Interviewer: A tryptophan lies exposed on the beta sheet of CyaY, an iron-sulfur cluster assembly protein from Pseudomonadota, and our binder is a nanobody modelled against that face.

The target is: MDDSEFNALAEQALARIDAALEACDADLDFELAPGGVLEIEFADRSKIIVNRHSIAKEIWVAARAGGFHFRWDGASWRDTRDNAELMEKLSTLASQQAGEAIVLR

The starting nanobody is: ELQLVESGGGLVQAGGSLTVSCAASGITPIFNAMGWSRQAPGKERELVAGINDDGKTNYADSVKGRFTISRDNAKNTLYLQMNSLKPEDTAMYYCAAGYFNLEPPGLRGHIEYWGQGTQVTVSG

Backbone model:
């Protein structure tokens, strides 16, 4: 995968996450900053940070629970450790930090 | 407010060792890790070491094998033991806290809090 292809896929993923957060009916703040860094802030002021790593060709996520890496498998973004799908993992992490069920689709 | 105060910097000969410390005080906000970044003259700030609440650590490739991060929770103090120091390690060293990704490969982090720094100068 070259840089152009990665950037297009990563931008689509960040846009999908942003749209899911806008559609979400939860008490959280989020911002997609210039440069493609998405910051999600919860009521307790904890955060989830979603960014891209162009050299590794990964999306990385930093949350209270720790750090997570995702790679494109040709059809979806998959966690490099447990193979979980990106939106499913983000839903789990957000639910943990919000203290309520959050579904990002 | 979280306050981070670094100390222990100084002048050391190449091949030598030095430990820098970071005292944390005040109200601690939620973050997942603490660590050390450095900034050499004319260069960008670089995260060199991180440690999380479980004690998992990771290091930048440039310092791996030479630097050791540790903490003393009873004293709210973070340490960076630096061995086999090189002139290129000369930098201002900053204690850092925020949201780090400590999973290999590489060390990545979103720094939310940092101190004023302590200067480390390696001569020779």
């Amino acid at each position: 995968m070259d840089d152009s292809e990665f950037n297009a896929l990563a931008e689509q993923a960040l846009a999908r996450i942003d749209a899911a957060l806008e559609a979400c009916d939860a008490d959280l703040d989020f911002e997609l900053a210039p440069g493609g860094v998405l910051e999600i802030e919860f009521a307790d002021r904890s955060k989830i940070i979603v960014n891209r790593h162009s050299i590794a060709k990964e999306i990385w996520v930093a949350a209270r629970a720790g750090g997570f890496h995702f790679r494109w498998d040709g059809a979806s973004w998959r966690d490099t450790r447990d193979n979980a799908e990106l939106m499913e993992k983000l839903s789990t992490l957000a639910s943990q930090q919000a203290g309520e069920a959050i579904v990002l689709r | 407010e979280l306050q981070l105060v670094e100390s222990g910097g100084g002048l050391v000969q190449a091949g030598g060792s030095l430990t820098v410390s970071c005292a944390a005080s005040g109200i601690t906000p939620i973050f997942n890790a603490m660590g050390w970044s450095r900034q050499a003259p004319g260069k960008e700030r670089e995260l060199v070491a991180g440690i999380n609440d479980d004690g998992k650590t990771n290091y930048a490739d440039s310092v791996k094998g030479r630097f050791t991060i540790s903490r003393d929770n009873a004293k709210n103090t973070l340490y960076l033991q630096m061995n086999s120091l090189k002139p290129e390690d000369t930098a201002m060293y900053y204690c850092a806290a925020g949201y780090f990704n400590l999973e290999p490969p590489g060390l990545r982090g979103h720094i939310e809090y940092w101190g004023q720094g302590t200067q480390v100068t390696v001569s020779g």

Designer: All structures and outcomes here are computed predictions, with no experiment behind them. Numbering runs sequentially along each chain, without an antibody scheme.

Interviewer: What is the expected effect of K56Y, in CDR2?

Designer: It is expected to diminish binding. The binder's Lys56 sits near the target's Arg81, so removing its positive charge looks attractive, yet with tyrosine no reliable pose emerges. The contacts don't explain why.

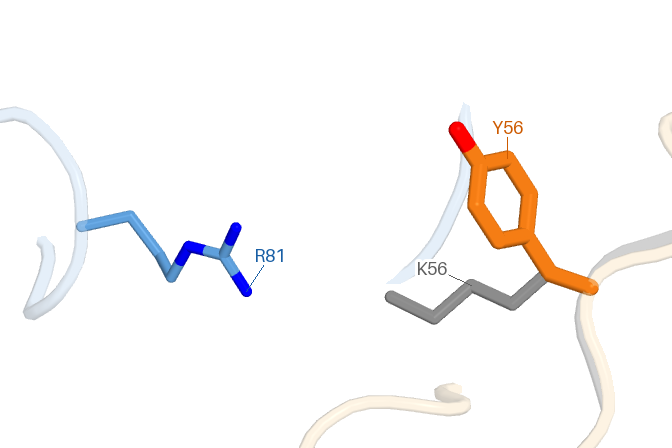
K56Y overlaid on the earlier pose near target Arg81, with the old side chain gray, the new one orange and target residues blue. Only one of the repeated predictions is pictured each time, with dashes for its possible hydrogen bonds; the text counts only contacts that most of the models share.

Interviewer: Suppose H110K were present, in CDR3. Would the binder be poorer?

Designer: Yes, poorer in the prediction. His110 rests against the target's Ile49, and the lysine variant has no dependable placement. A flexible, charged chain may suit that hydrophobic neighbour less than a ring does.

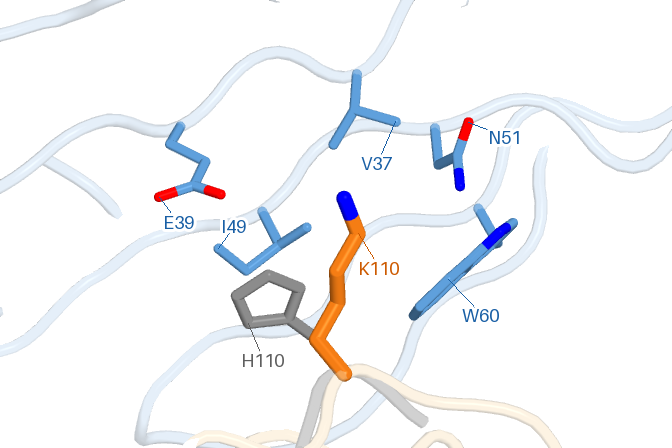
H110K overlaid on the earlier pose, with target Glu39, Ile49 and Asn51.

Interviewer: True or false: I30T+E112Q strengthens binding.

Designer: False; predicted binding weakens, and the pose is uncertain. Ile30 in CDR1 touches the target's Asp44, Ser46 and Arg64, while Glu112 in CDR3 forms a salt bridge with its Lys47. Losing either hydrophobic bulk or charge could be responsible.

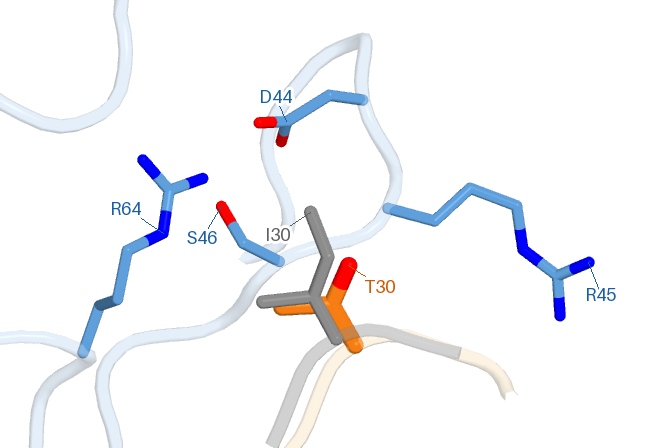
I30T with target Asp44, Arg45, Ser46 and Arg64.

Interviewer: Is R108P better, worse or the same?

Designer: Predicted to be worse, so the start remains the current lead. Arg108 in CDR3 hydrogen-bonds to the target's His53 and lies against that exposed tryptophan, Trp60. Proline lacks the reach and constrains the backbone, which may explain why no convincing complex forms.

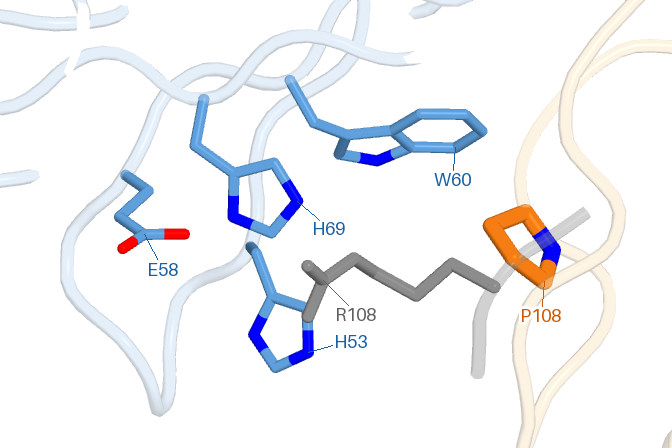
R108P overlaid on the earlier pose, with target His53 and Trp60.

Interviewer: Does P29D+A33G favour or disfavour binding?

Designer: It strongly favours predicted binding and becomes the current lead. Neither CDR1 position had a stable contact before. Now Asp29 and the binder's Phe31 hydrogen-bond through their backbones to the target's Arg64, which also gains a salt bridge from the binder's Asp53. Ile30 trades the target's Asp44 and Arg64 for Arg45. Gly33 still makes no lasting contact. The loop may be freer to settle, but neither mutation can take the credit alone.

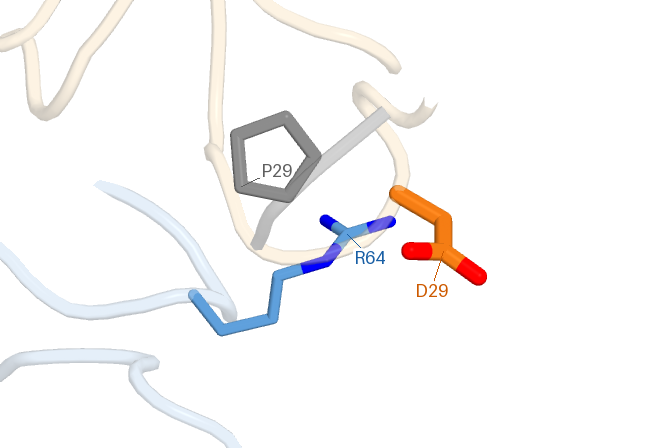
P29D beside target Arg64, with the old binder overlaid on the new pose.

Interviewer: What should we expect from Y99Q?

Designer: Greatly diminished binding is expected. Tyr99 in CDR3 lies against the target's Lys47 and Ala63 and hydrogen-bonds to the Lys47 backbone. Glutamine can hydrogen-bond too, but yields no trustworthy pose, suggesting that the ring's shape and reach matter.

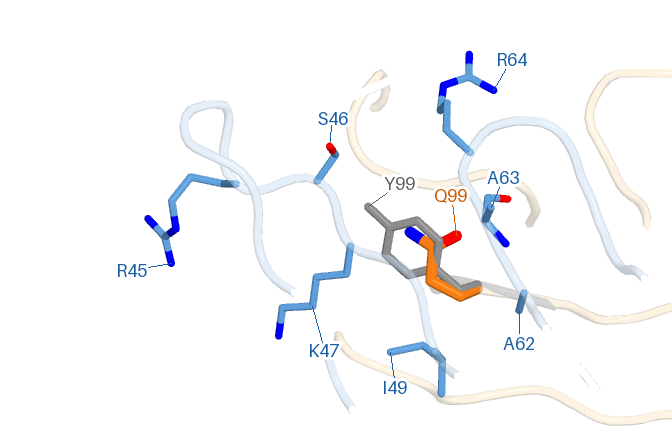
Y99Q overlaid on the earlier pose, with target Lys47, Ile49 and Ala63.

Interviewer: With N52S, would the binder be poorer?

Designer: No, it is predicted to be better, and the mutation is kept. Neither asparagine nor serine at this CDR2 position steadily touches the target, so the contacts leave the gain unexplained.

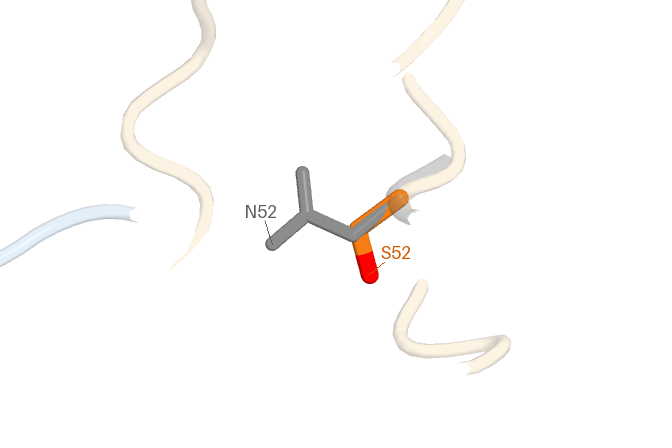
N52S, with no target residue close enough to draw.

Interviewer: True or false: P104A strengthens binding.

Designer: False; computed binding is much weaker, with no settled pose. Pro104 only grazes the target's His69, so its value may lie in shaping CDR3.

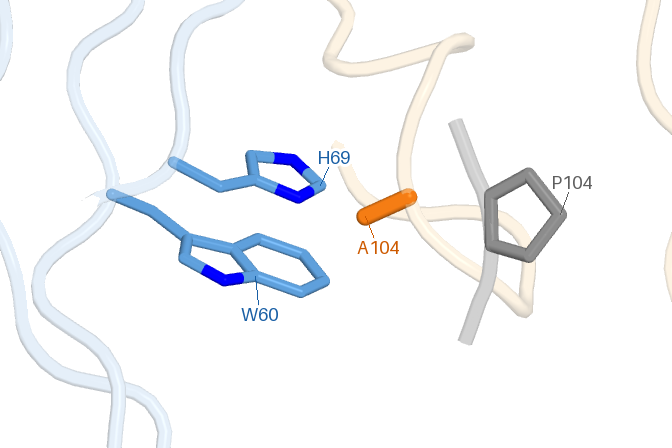
P104A overlaid on the earlier pose, with target Trp60 and His69.

Interviewer: How does I30L+R108Y compare with the current lead?

Designer: Far worse, as modelled. Ile30 touched the target's Arg45 and Ser46, whereas leucine holds no contact. Arg108 lay against the target's Trp60 and hydrogen-bonded to its Asn51 and Arg52 backbone, whereas tyrosine merely brushes its Val37. The pose shifts, and the binder's Phe31 and Asp53 let go of Arg64. The two mutations' effects can't be separated.

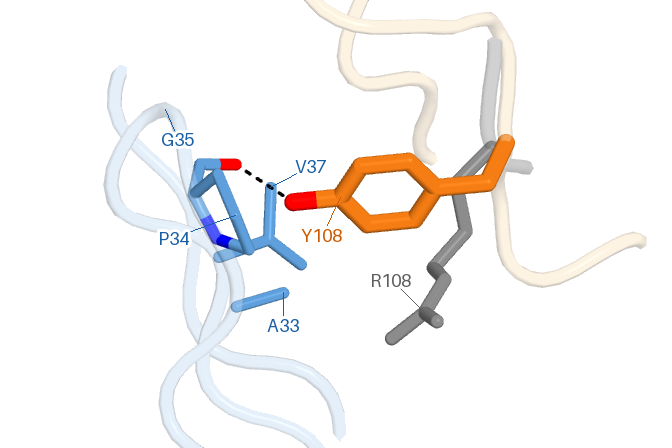
R108Y near target Pro34, Gly35 and Val37, with the old binder overlaid on the new pose.

Interviewer: Comment on whether D53N favours or disfavours binding.

Designer: It favours binding in the prediction and joins the current lead. That is surprising, because this CDR2 residue gives up its salt bridge with the target's Arg64, and the binder's Phe31 loses its hydrogen bond there. The binder's Glu112 no longer sits close to the target's like-charged Glu39, which may help, but the contacts don't fully explain the result.

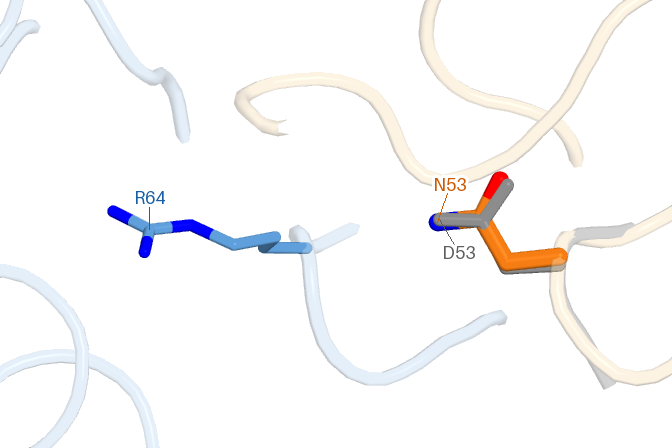
D53N beside target Arg64.

Interviewer: What is the expected effect of N32L+Y99N?

Designer: It is expected to diminish binding sharply, leaving no credible pose. Asn32 in CDR1 and Tyr99 hydrogen-bond to the target's backbone at Ala63 and Lys47, respectively. Leucine's side chain cannot make such a bond, and asparagine is much shorter than tyrosine. Either change could do the damage.

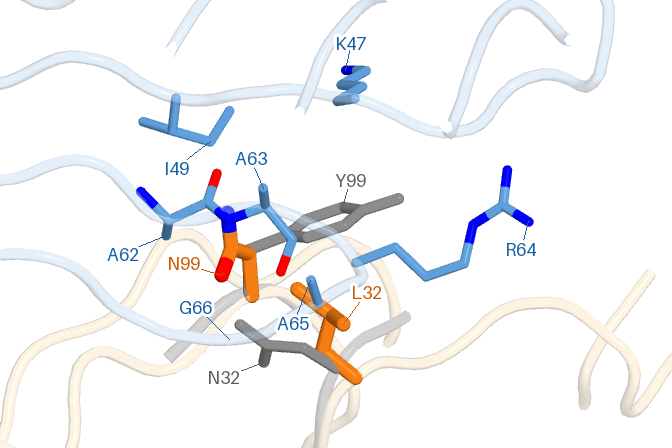
N32L+Y99N overlaid on the earlier pose, with target Lys47, Ala63 and Arg64.

Interviewer: Suppose E103S+P104Y were present. A poorer binder?

Designer: Yes, much poorer by prediction. Serine loses Glu103's salt bridge with the target's Arg81. Tyr104 hydrogen-bonds to the target's Glu58 and leans on its His69, but the binder's Pro105 comes off Trp60. The new contacts apparently can't make up for the lost charge pair, a changed CDR3 shape, or both.

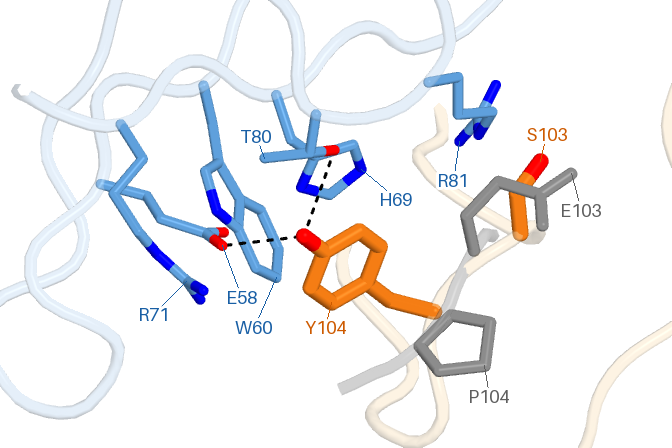
E103S+P104Y with target Glu58, Trp60, His69 and Arg81.

Interviewer: True or false: G106D strengthens binding.

Designer: False; modelled binding gets far weaker. Gly106 in CDR3 only skims the target's Trp60. Aspartate gains a hydrogen bond to the target's His69 but approaches its negative Glu58. The binder's Pro105 also leaves Trp60, and Arg108 loses its bond to the target's Arg52 backbone, suggesting that a side chain here disturbs the loop.

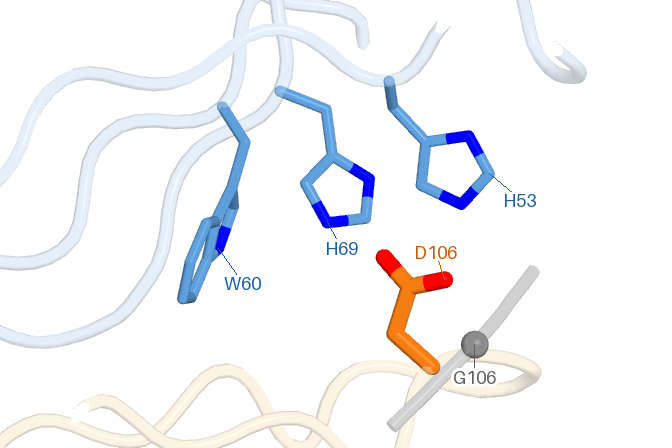
G106D with target His53, Trp60 and His69.

Interviewer: Is E112R better, worse or the same as the current lead?

Designer: Predicted to be far worse. Glu112 pairs with the target's Lys47. Arginine pairs with the target's Glu39 instead, but remains beside the positive Lys47, and the binder's His110 loses its hydrogen bond to Glu39. Those costs probably outweigh the new salt bridge and the hydrogen bonds gained elsewhere.

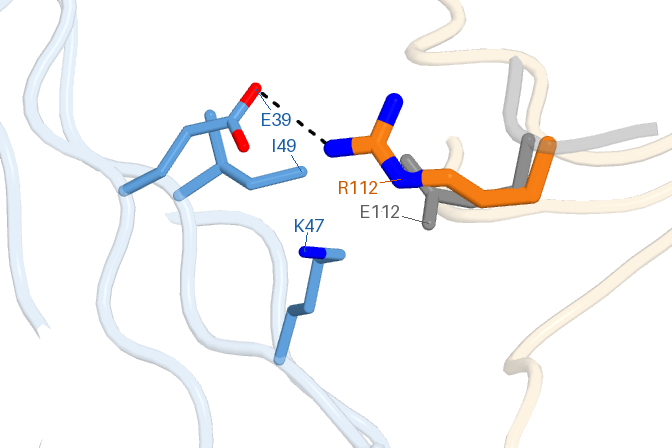
E112R with target Glu39, Lys47 and Ile49.

Interviewer: Does G106I favour or disfavour binding?

Designer: It heavily disfavours computed binding. Isoleucine finds no stable contact where glycine skimmed the target's Trp60. As with aspartate, the binder loses Pro105's contact with Trp60 and Arg108's bond to the Arg52 backbone. Since charged and hydrophobic side chains cause these same losses, the loop probably needs glycine's small size or backbone freedom.

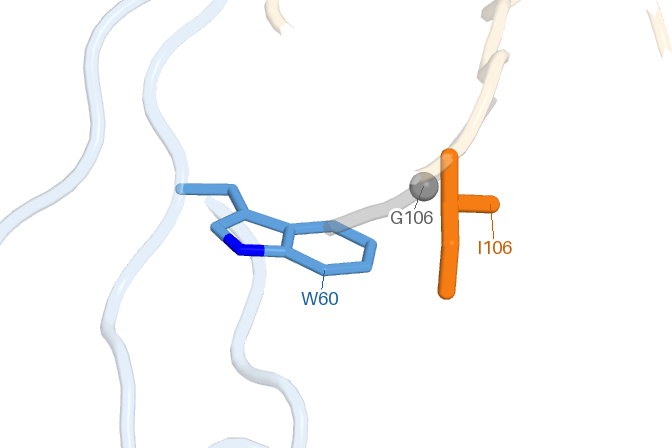
G106I beside target Trp60.

Interviewer: What effect is expected from N101D?

Designer: Binding is expected to fall steeply. Asn101 in CDR3 sits against the target's Trp60 and hydrogen-bonds to its Val61 backbone. Aspartate keeps the Trp60 contact but bonds to the target's His69 instead, and the binder's Pro105 again leaves Trp60. The shapes are similar, so the likely cause is the added charge or the missing amide hydrogen-bond donor.

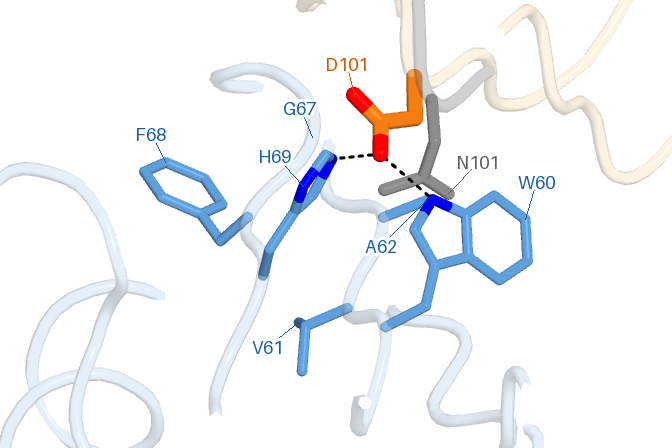
N101D with target Trp60, Val61 and His69.

Interviewer: Which design ranks best overall?

Designer: The one carrying P29D+A33G+N52S+D53N. It has a confidently modelled interface and is predicted to bind far better than the start.

Its sequence is: ELQLVESGGGLVQAGGSLTVSCAASGITDIFNGMGWSRQAPGKERELVAGISNDGKTNYADSVKGRFTISRDNAKNTLYLQMNSLKPEDTAMYYCAAGYFNLEPPGLRGHIEYWGQGTQVTVSG

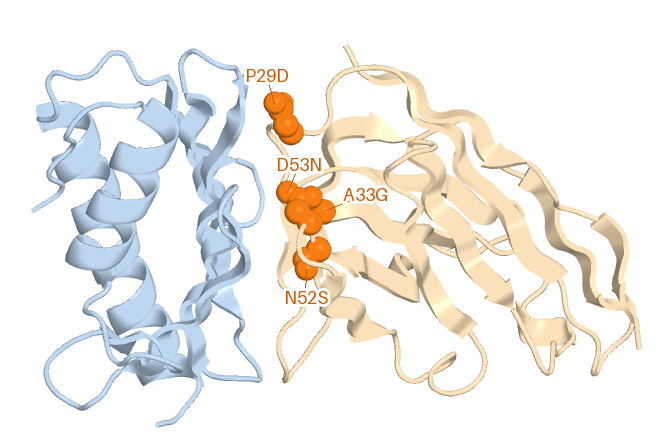
The whole final complex, with the target pale blue, the binder pale orange and side chains that differ from the start as orange spheres.

Interviewer: So what does this target want from a binder?

Designer: The predictions favour a CDR3 spread across the sheet. It needs an aromatic Tyr99 over the target's Lys47, Ile49 and Ala63, and a neutral amide at 101, both bonding to the target's backbone. The binder's Asn101, Pro105 and long Arg108 gather around Trp60, while His110 meets the target's Glu39 and Ile49. Acidic side chains at 103 and 112 pair with the target's Arg81 and Lys47. In CDR1, Ile30 covers the target's Arg45 and Ser46, and Asn32 bonds to its Ala63 backbone.

Around that core, the predictions favour Asp29 with Gly33, plus Ser52 and Asn53, although none steadily touches the target in the final model. They disfavour replacing the binder's Lys56 or Pro104, adding a side chain at 106, or putting a positive charge at 110 or 112. Above all, avoid trading the fit around Trp60 for an extra hydrogen bond: every variant seen to lose Pro105's contact there is predicted to be far worse.